User: The target is an antitoxin Xre/MbcA/ParS-like toxin-binding domain-containing protein from Dactylosporangium.

Target sequence: MTVGVLSTSGIDRCVALLGEELTAYIAGAASVGEFHRWRTDRVRWSQFAVRIQGAVEVADTFARANRLGAAAGWLREVGAAGVAGRSPARLLREATGDTFKRVLDSAERFTRR

Starting antibody Fv, with heavy (HC) and light (LC) chains each numbered sequentially: VH: QVQLVQSGAEVKKPGSSVKVSCKASGGTFSESRYSWVRQAPGQGLEWMGWIFPFDGFTNYAQKFQGRVIITADESSNTAYMELNSLKSEDTAVYYCAKTPSPEEAGPDYSGMSALVIWGQGTMVTVSS VL: DIVLTQTPLSLPVSLGDQASISCRSSQSVDEFFEFNYLHWYLQKPGQSPKLLIYKISNRASGVPDRFSGSGSGTDFTLKISRVEAEDLGVYFCSQKSPSGRYTFGAGTKLELK

A model of the two together, with the target as the first chain:
């Protein structure tokens, strides 16, 4: 089964919304170059698809609030999702437990103020 | 545009406390981090901690953990730094400084951790 | 915590000289995303510090092109191609750790011979 929510256009959309560096980081790559190599190998997409989808959901939350210009900055802010020593982007990259829900709930609280 | 205006100079005795204010004019107060940085006479810069006023989250330098309390009041756009159990070596100029808000950081995020605006400084003198 | 070591601590110059200031980090830092941004500040006599260079090599608004920053890993350099009188003061490098804590170098005083 294809990763039904991740396509070439889905990755390109995340890059357009958040930039290459942030997209590569959230995906779990060690560099933008490594992520570019991963993109050429569709077998690898399952290992980062949910992270990219989570990043796009955060960006969409900011877009719905008419604050898309803040999304990339917010994702970089250590402690913005209420976890010491962790940015929301790092929480998405770690992809453990309920981190996606925490990040999305925090994004909704931040954008609705 | 954005200015940080700090409270005036203070003279304190050892063992007492001081609370310095930093009022932001312009910008979005709650969505930036506000750091406190001190400079003893003739010395370098020493970071003390920051606050994110949106949710009150703080991060303190280990040296000051337990003695410093950083707070923020969104209604007055003012950050505060309180330093307890003062000693003569706490004599310094205390600066507040802010990072950009997420919108202000620009599309490449490169300025996110930079202290882009500084207050004028507050001299605190601790003497017996 | 990260320790930043600046050299030299005092740099006597004549106007028009080229100046070079070194900053070495105690921690080999991940240059990828948020963990390793090295910044430079200038504190002119009697003034608050001001941002000069952010993220190693980017000049802050209004900073002349005679200032340039470079480096990677643990070694960073600030260069001034032709020192002018308004460049005199103390230069500090600074870095934020992954946990969100800041460190400053001890400063380099640029002063007339």
């Amino acid at each position: 089964m294809t990763v039904g929510v991740l396509s070439t256009s889905g990755i390109d959309r995340c890059v357009a919304l958040l930039g290459e560096e942030l997209t590569a980081y959230i995906a779990g790559a060690a560099s933008v170059g490594e992520f570019h190599r991963w993109r050429t190998d569709r077998v690898r997409w399952s290992q980062f698809a949910v992270r990219i989808q989570g990043a796009v959901e955060v960006a969409d939350t900011f877009a719905r609030a008419n604050r898309l210009g803040a999304a990339a900055g917010w994702l970089r802010e250590v402690g913005a999702a209420g976890v010491a020593g962790r940015s929301p982007a790092r929480l998405l990259r770690e992809a453990t437990g309920d981190t996606f829900k925490r990040v999305l709930d925090s994004a909704e609280r931040f954008t609705r103020r | 545009q954005v200015q940080l205006v700090q409270s005036g100079a203070e003279v304190k005795k050892p063992g007492s406390s001081v609370k310095v204010s930093c009022k932001a004019s312009g910008g979005t107060f709650s969505e930036s981090r506000y750091s406190w940085v001190r400079q003893a006479p003739g010395q370098g810069l020493e970071w003390m901690g920051w606050i994110f006023p949106f949710d009150g989250f703080t991060n303190y330098a280990q040296k000051f953990q337990g003695r410093v309390i950083i707070t923020a009041d969104e209604s007055s756009n003012t950050a505060y730094m309180e330093l307890n159990s003062l000693k003569s070596e706490d004599t310094a100029v205390y600066y507040c400084a802010k990072t950009p808000s997420p919108e202000e950081a620009g599309p490449d995020y490169s300025g996110m951790s930079a202290l882009v605006i500084w207050g004028q400084g507050t001299m605190v003198t601790v003497s017996s | 915590d990260i320790v930043l070591t600046q050299t030299p601590l005092s740099l006597p110059v004549s106007l028009g000289d080229q100046a070079s200031i070194s900053c070495r980090s105690s921690q080999s830092v991940d240059e990828f995303f948020e963990f390793n941004y090295l910044h430079w500040y200038l504190q002119k006599p009697g003034q608050s510090p001001k941002l000069l260079i952010y993220k190693i090599s980017n000049r802050a608004s209004g900073v002349p092109d005679r200032f340039s920053g470079s480096g990677s890993g643990t070694d960073f350099t600030l260069k001034i191609s032709r020192v002018e009188a308004e460049d005199l003061g103390v230069y500090f490098c600074s870095q934020k750790s992954p946990s969100g804590r800041y460190t400053f170098g001890a400063g380099t005083k640029l002063e007339l011979k």

Model: All structures and binding effects here are computed, with nothing measured experimentally.

User: The first step is HC p.Tyr109Gly, in CDR-H3. The tyrosine hydrogen-bonds to target Glu21 and lies against Arg76. What happens?

Model: Predicted affinity is higher, so the edit enters the parent sequence. Glycine only grazes target Ala72, Gly73 and Arg76, but the backbone of HC Asp108 gains a hydrogen bond to Arg76. Removing the ring may let the loop settle better.

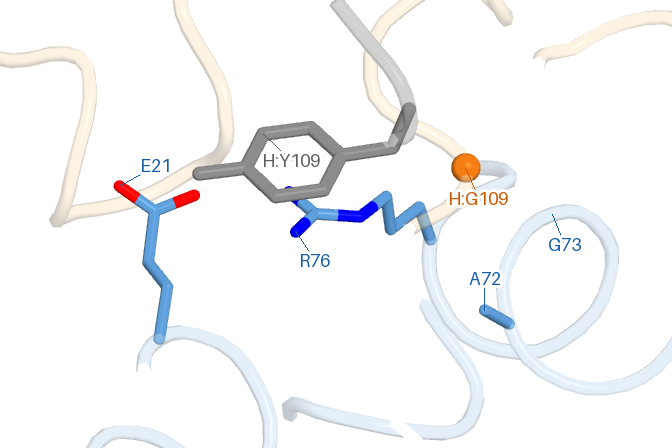
HC p.Tyr109Gly near target Glu21 and Arg76, with the old side chain gray, the new residue orange and target residues blue. Dashes in these pictures mark polar contacts in a single prediction; some don't hold up in repeat predictions, and the text doesn't count them.

User: What about HC p.Asp55Asn + LC p.Glu34Asp + LC p.Ser99Asp? HC Asp55 skims target Gly79, LC Glu34 forms a salt bridge with Arg90, and LC Ser99 brushes Val78 and Gly85.

Model: The trio is expected to enhance affinity and is kept. HC Asn55 hydrogen-bonds to the target's Gly79 backbone, LC Asp34 retains the bridge and hydrogen-bonds to Tyr25, and LC Asp99 stays peripheral. The new bonds may help, though no edit is isolated.

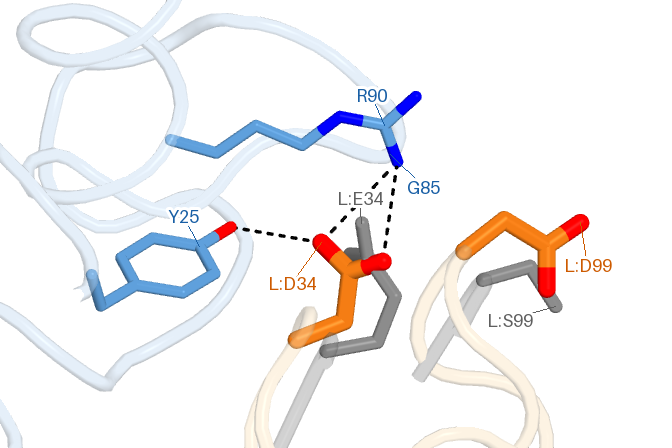
LC p.Glu34Asp + LC p.Ser99Asp with target Tyr25, Gly85 and Arg90.

User: Next is HC p.Asn55Phe + HC p.Phe57Tyr + HC p.Glu103Ile. Asn55 bonds to target Gly79, Phe57 covers Gly79, Val83 and Ala84, and Glu103 pairs with Arg67 and touches Ala70.

Model: Predicted affinity is far lower. HC Phe55 meets target Ala80 and Arg109, HC Tyr57 rests on Ala84, and HC Ile103 on Gly69 and Ala70. These nonpolar contacts probably cannot replace the lost hydrogen bond and salt bridge.

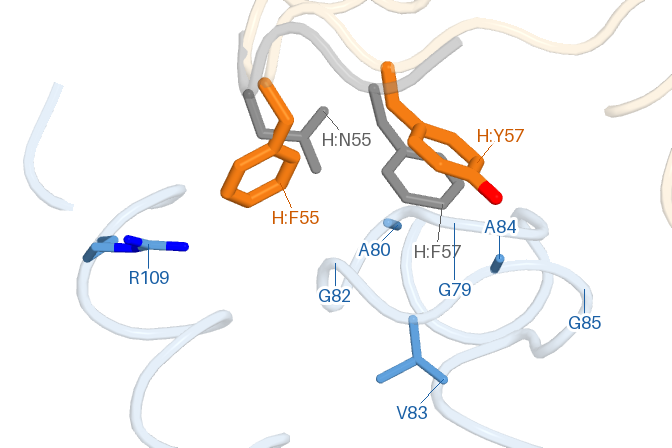
HC p.Asn55Phe + HC p.Phe57Tyr beside target Gly79, Ala80, Ala84 and Arg109.

User: And LC p.Phe35Asp? That ring contacts target Leu22, Tyr25, Arg76 and Ala89.

Model: Predicted affinity is about the same, and the parent sequence stays. The aspartate finds no lasting contact, and LC Asp34 loses target Arg90. The contacts don't explain why this costs so little.

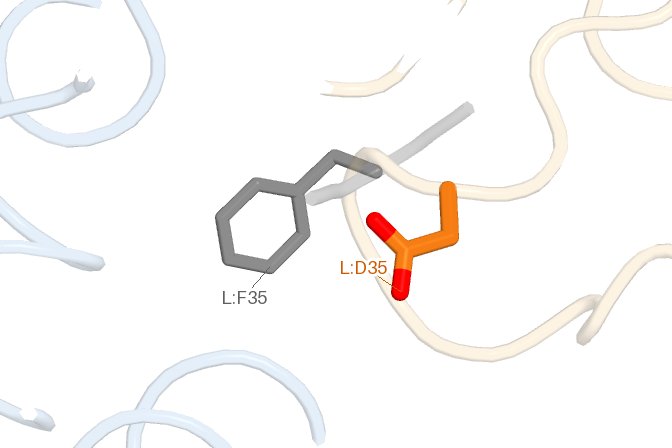
LC p.Phe35Asp, with the old binder overlaid on the new pose and no target residue near enough to draw.

User: What does HC p.Phe57Tyr do alone, where the ring covers target Gly79, Val83 and Ala84?

Model: It leaves predicted affinity essentially unchanged and is not kept. Tyrosine still touches target Gly79 and Ala84, and its hydroxyl finds no partner. The earlier drop therefore probably involves the accompanying edits.

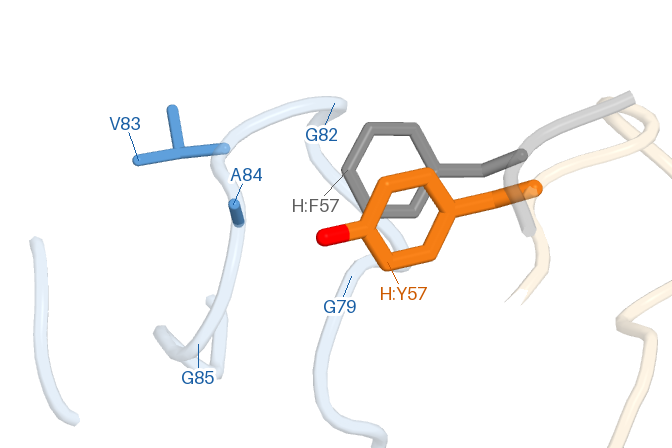
HC p.Phe57Tyr against target Gly79, Val83 and Ala84.

User: How about HC p.Met112Thr? The methionine lies on target Gly73 and Glu77.

Model: Little change in affinity is expected, so methionine stays. Threonine touches target Arg76 and Glu77, apparently an even trade.

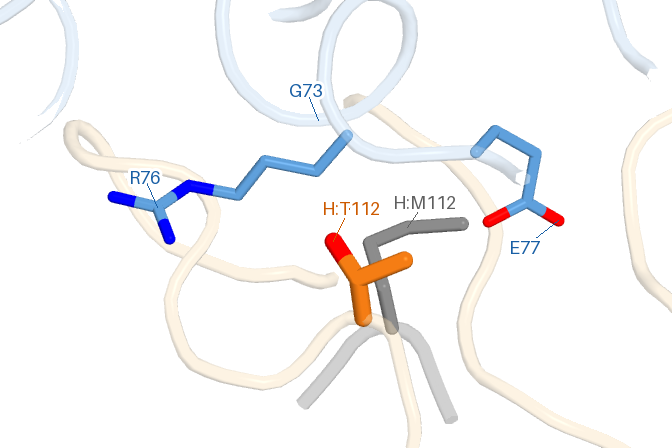
HC p.Met112Thr with target Gly73, Arg76 and Glu77.

User: Consider HC p.Glu31Val + HC p.Phe57Trp + LC p.Phe35Trp. HC Glu31 pairs with target Arg67 and touches Phe110, HC Phe57 covers the loop around Val83, and LC Phe35 contacts Leu22, Tyr25, Arg76 and Ala89.

Model: This set is expected to reduce affinity sharply. The complex cannot be modelled reliably, so the new contacts are unknown. Removing a salt bridge while enlarging both rings could be responsible.

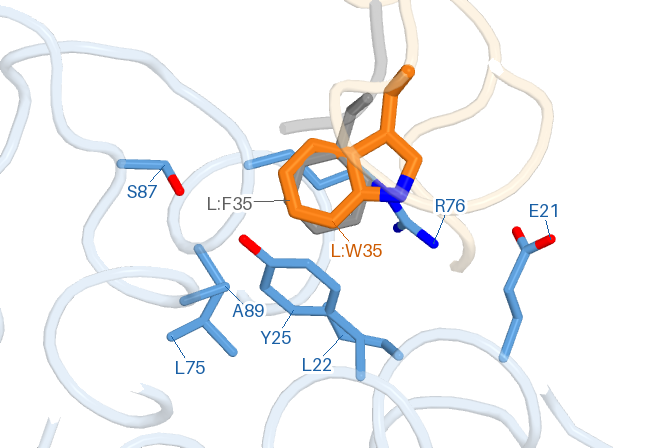
LC p.Phe35Trp near target Leu22, Tyr25, Arg76 and Ala89.

User: What of HC p.Pro102Met + LC p.Phe32Arg + LC p.Phe35Lys? HC Pro102 nestles against target Ala70, Gly73, Trp74 and Phe110. LC Phe32 spans Glu21, Ala24, Tyr25 and Ala29 to Val32, while LC Phe35 also meets Tyr25.

Model: Predicted affinity is lower. HC Met102 keeps proline's contacts and adds target Glu77. LC Arg32 bonds to the Glu21 backbone but covers less surface and approaches Arg93, LC Lys35 has no stable partner, and LC Asp34 loses Arg90. Lost aromatic contact and charge repulsion may both contribute.

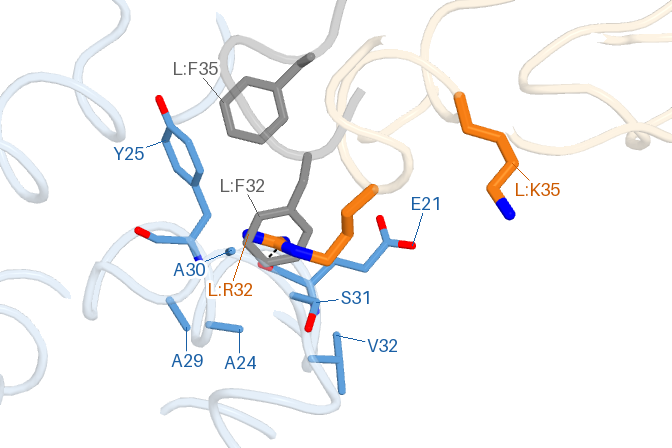
LC p.Phe32Arg + LC p.Phe35Lys near target Glu21, Tyr25, Ser31 and Val32.

User: Then comes HC p.Pro102Phe + HC p.Glu103Gly + HC p.Gly109Tyr. Pro102 sits by target Trp74, Glu103 pairs with Arg67, and Gly109 grazes Gly73 and Arg76.

Model: Together they are expected to reduce affinity. HC Phe102 additionally reaches target Glu77, HC Gly103 loses the salt bridge, and HC Tyr109 leans on Arg76 while HC Asp108's backbone bond disappears. Those polar losses are plausible causes.

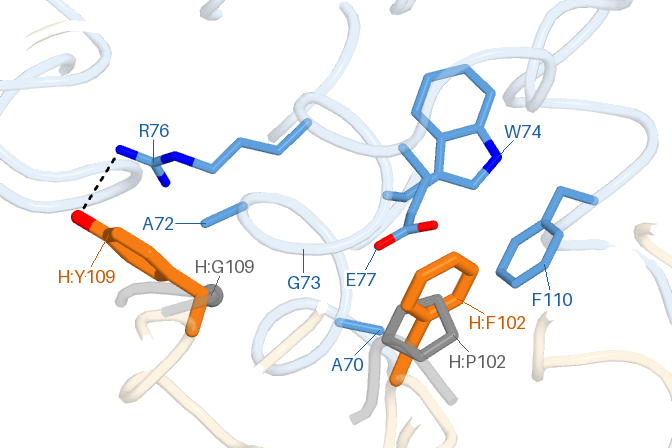
HC p.Pro102Phe + HC p.Gly109Tyr with target Trp74, Arg76, Glu77 and Phe110.

User: And LC p.Tyr37Ala, where the tyrosine only brushes target Arg76?

Model: Predicted affinity holds level, and the edit is set aside. Alanine makes no lasting contact. LC Asp34 loses target Arg90, but new CDR-H2 contacts with Glu77, Val78 and Gly82 may compensate.

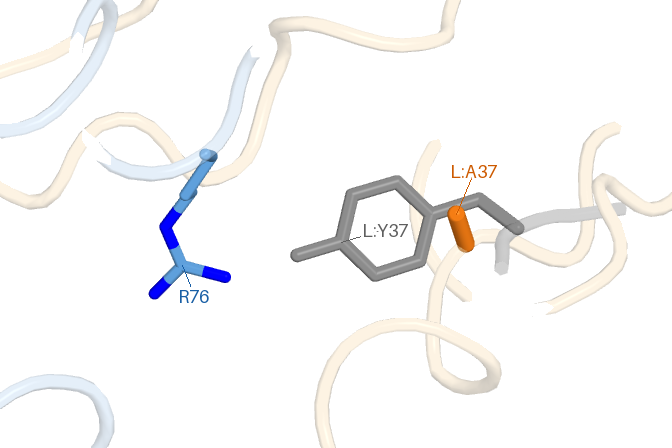
LC p.Tyr37Ala near target Arg76.

User: What about HC p.Arg33Ile? The arginine forms a salt bridge with target Glu77 and a hydrogen bond to the Val78 backbone.

Model: No real shift in affinity is predicted, so arginine remains. Isoleucine rests against target Glu77 without either bond. Perhaps those bonds barely repay the cost of taking charged groups out of water.

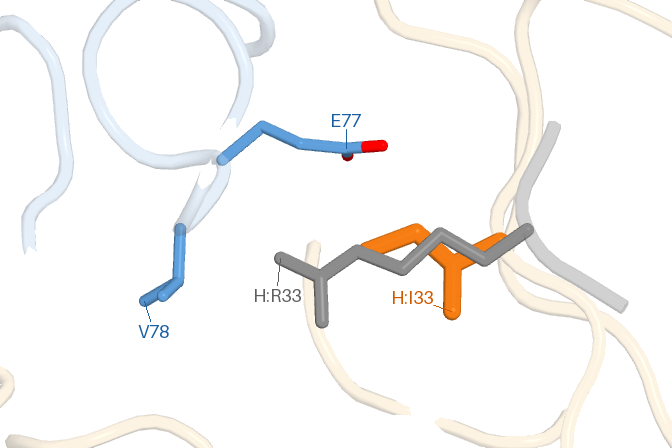
HC p.Arg33Ile beside target Glu77 and Val78.

User: Next is HC p.Asn55Ile + HC p.Phe57Leu + HC p.Pro102Val. Asn55 bonds to target Gly79, Phe57 covers Gly79, Val83 and Ala84, and Pro102 meets Ala70, Gly73, Trp74 and Phe110.

Model: A large fall in affinity is predicted. HC Ile55 only skims the target loop, HC Leu57 touches Gly79 and Ala84, and HC Val102 matches proline's contacts. Losing the hydrogen bond or proline's rigidity may matter, but the effects cannot be separated.

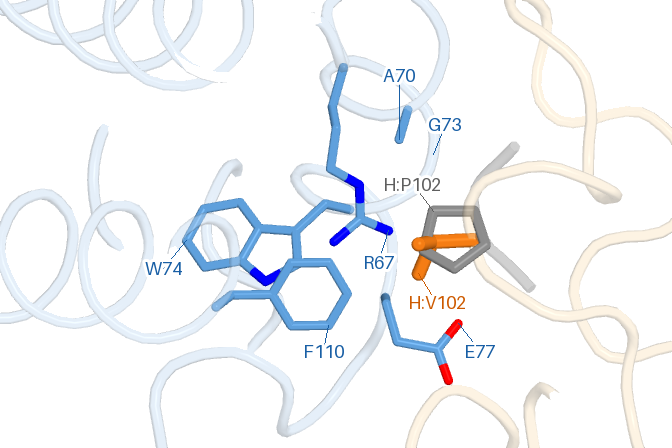
HC p.Pro102Val against target Ala70, Gly73, Trp74 and Phe110.

User: How does HC p.Phe57Val fare, replacing that same ring over target Gly79, Val83 and Ala84?

Model: It is expected to enhance affinity and joins the parent sequence. Valine touches target Gly82 and Ala84, HC Trp50 meets Val78, and HC Asn55 gains a bond to the Ala80 backbone, although LC Asp34 loses Arg90. A compact side chain may let CDR-H2 fit more closely.

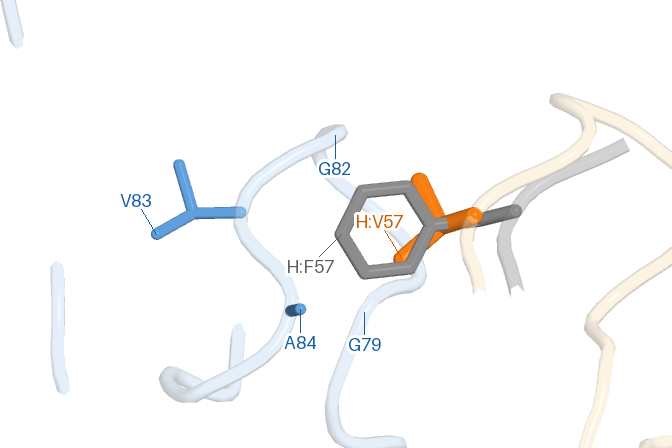
HC p.Phe57Val beside target Gly79, Gly82, Val83 and Ala84.

User: And HC p.Gly109Leu + LC p.Glu31Leu + LC p.Pro98Thr? HC Gly109 grazes target Ala72, Gly73 and Arg76, LC Glu31 has no steady partner, and LC Pro98 brushes Val78, Gly85 and Arg90.

Model: Predicted affinity is similar, so none is kept. The LC contacts are unchanged. HC Leu109 presses on the residues glycine grazed, possibly offsetting the loss of HC Asp108's bond to target Arg76.

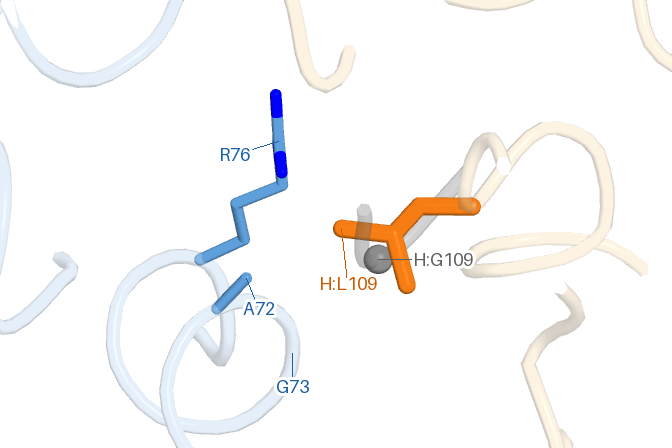
HC p.Gly109Leu with target Ala72, Gly73 and Arg76.

User: What about LC p.Asp30Asn? The aspartate just reaches target Ala30.

Model: Affinity is expected to stay much the same, and the edit is not adopted. Asparagine has no lasting contact, though LC Asp34 regains a hydrogen bond to target Tyr25. This edge position probably contributes little.

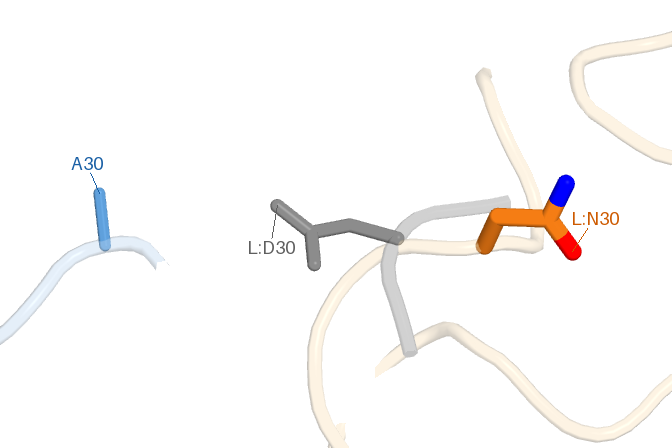
LC p.Asp30Asn near target Ala30.

User: Which design is best overall, and what does this target want?

Model: The best carries HC p.Asp55Asn + HC p.Phe57Val + HC p.Tyr109Gly + LC p.Glu34Asp + LC p.Ser99Asp. Its predicted affinity is far higher than the starting design's, and its interface is confidently modelled.

Final sequence: VH: QVQLVQSGAEVKKPGSSVKVSCKASGGTFSESRYSWVRQAPGQGLEWMGWIFPFNGVTNYAQKFQGRVIITADESSNTAYMELNSLKSEDTAVYYCAKTPSPEEAGPDGSGMSALVIWGQGTMVTVSS VL: DIVLTQTPLSLPVSLGDQASISCRSSQSVDEFFDFNYLHWYLQKPGQSPKLLIYKISNRASGVPDRFSGSGSGTDFTLKISRVEAEDLGVYFCSQKSPDGRYTFGAGTKLELK

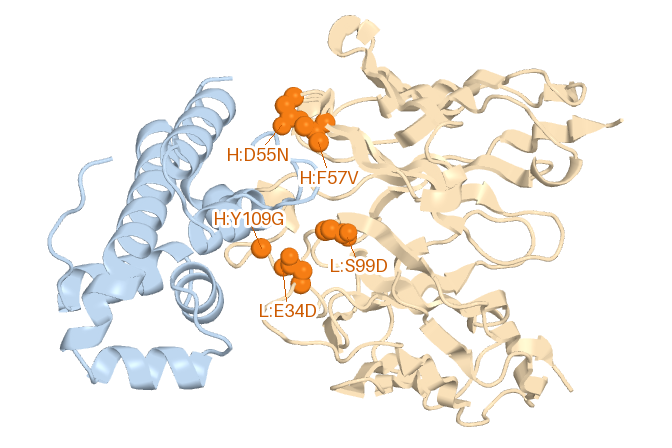
The final complex, with the target pale blue, the binder pale orange and side chains that differ from the start as orange spheres.

The predictions favor a close fit to the target's backbone loop from Gly79 to Ala84, with a hydrogen-bonding asparagine at HC 55 and a compact valine at HC 57. Glycine at HC 109 beats tyrosine, apparently by letting HC Asp108 bond to target Arg76.

They also favor keeping acidic HC Glu31 and Glu103 at target Arg67, rigid HC Pro102 against Trp74 and Phe110, and aromatic LC Phe32 across the Tyr25 patch, though these are only changed in combinations. HC Phe54 covers target Arg109, Phe110 and Arg113 but is never varied. HC 33 and 112 and LC 30, 35 and 37 each tolerate the single edit tried there.

The changes to avoid are those in the combinations with lower predicted affinity, chiefly removing the acids facing target Arg67, making HC 55 hydrophobic, replacing HC Pro102, and placing positive charge near target Arg93.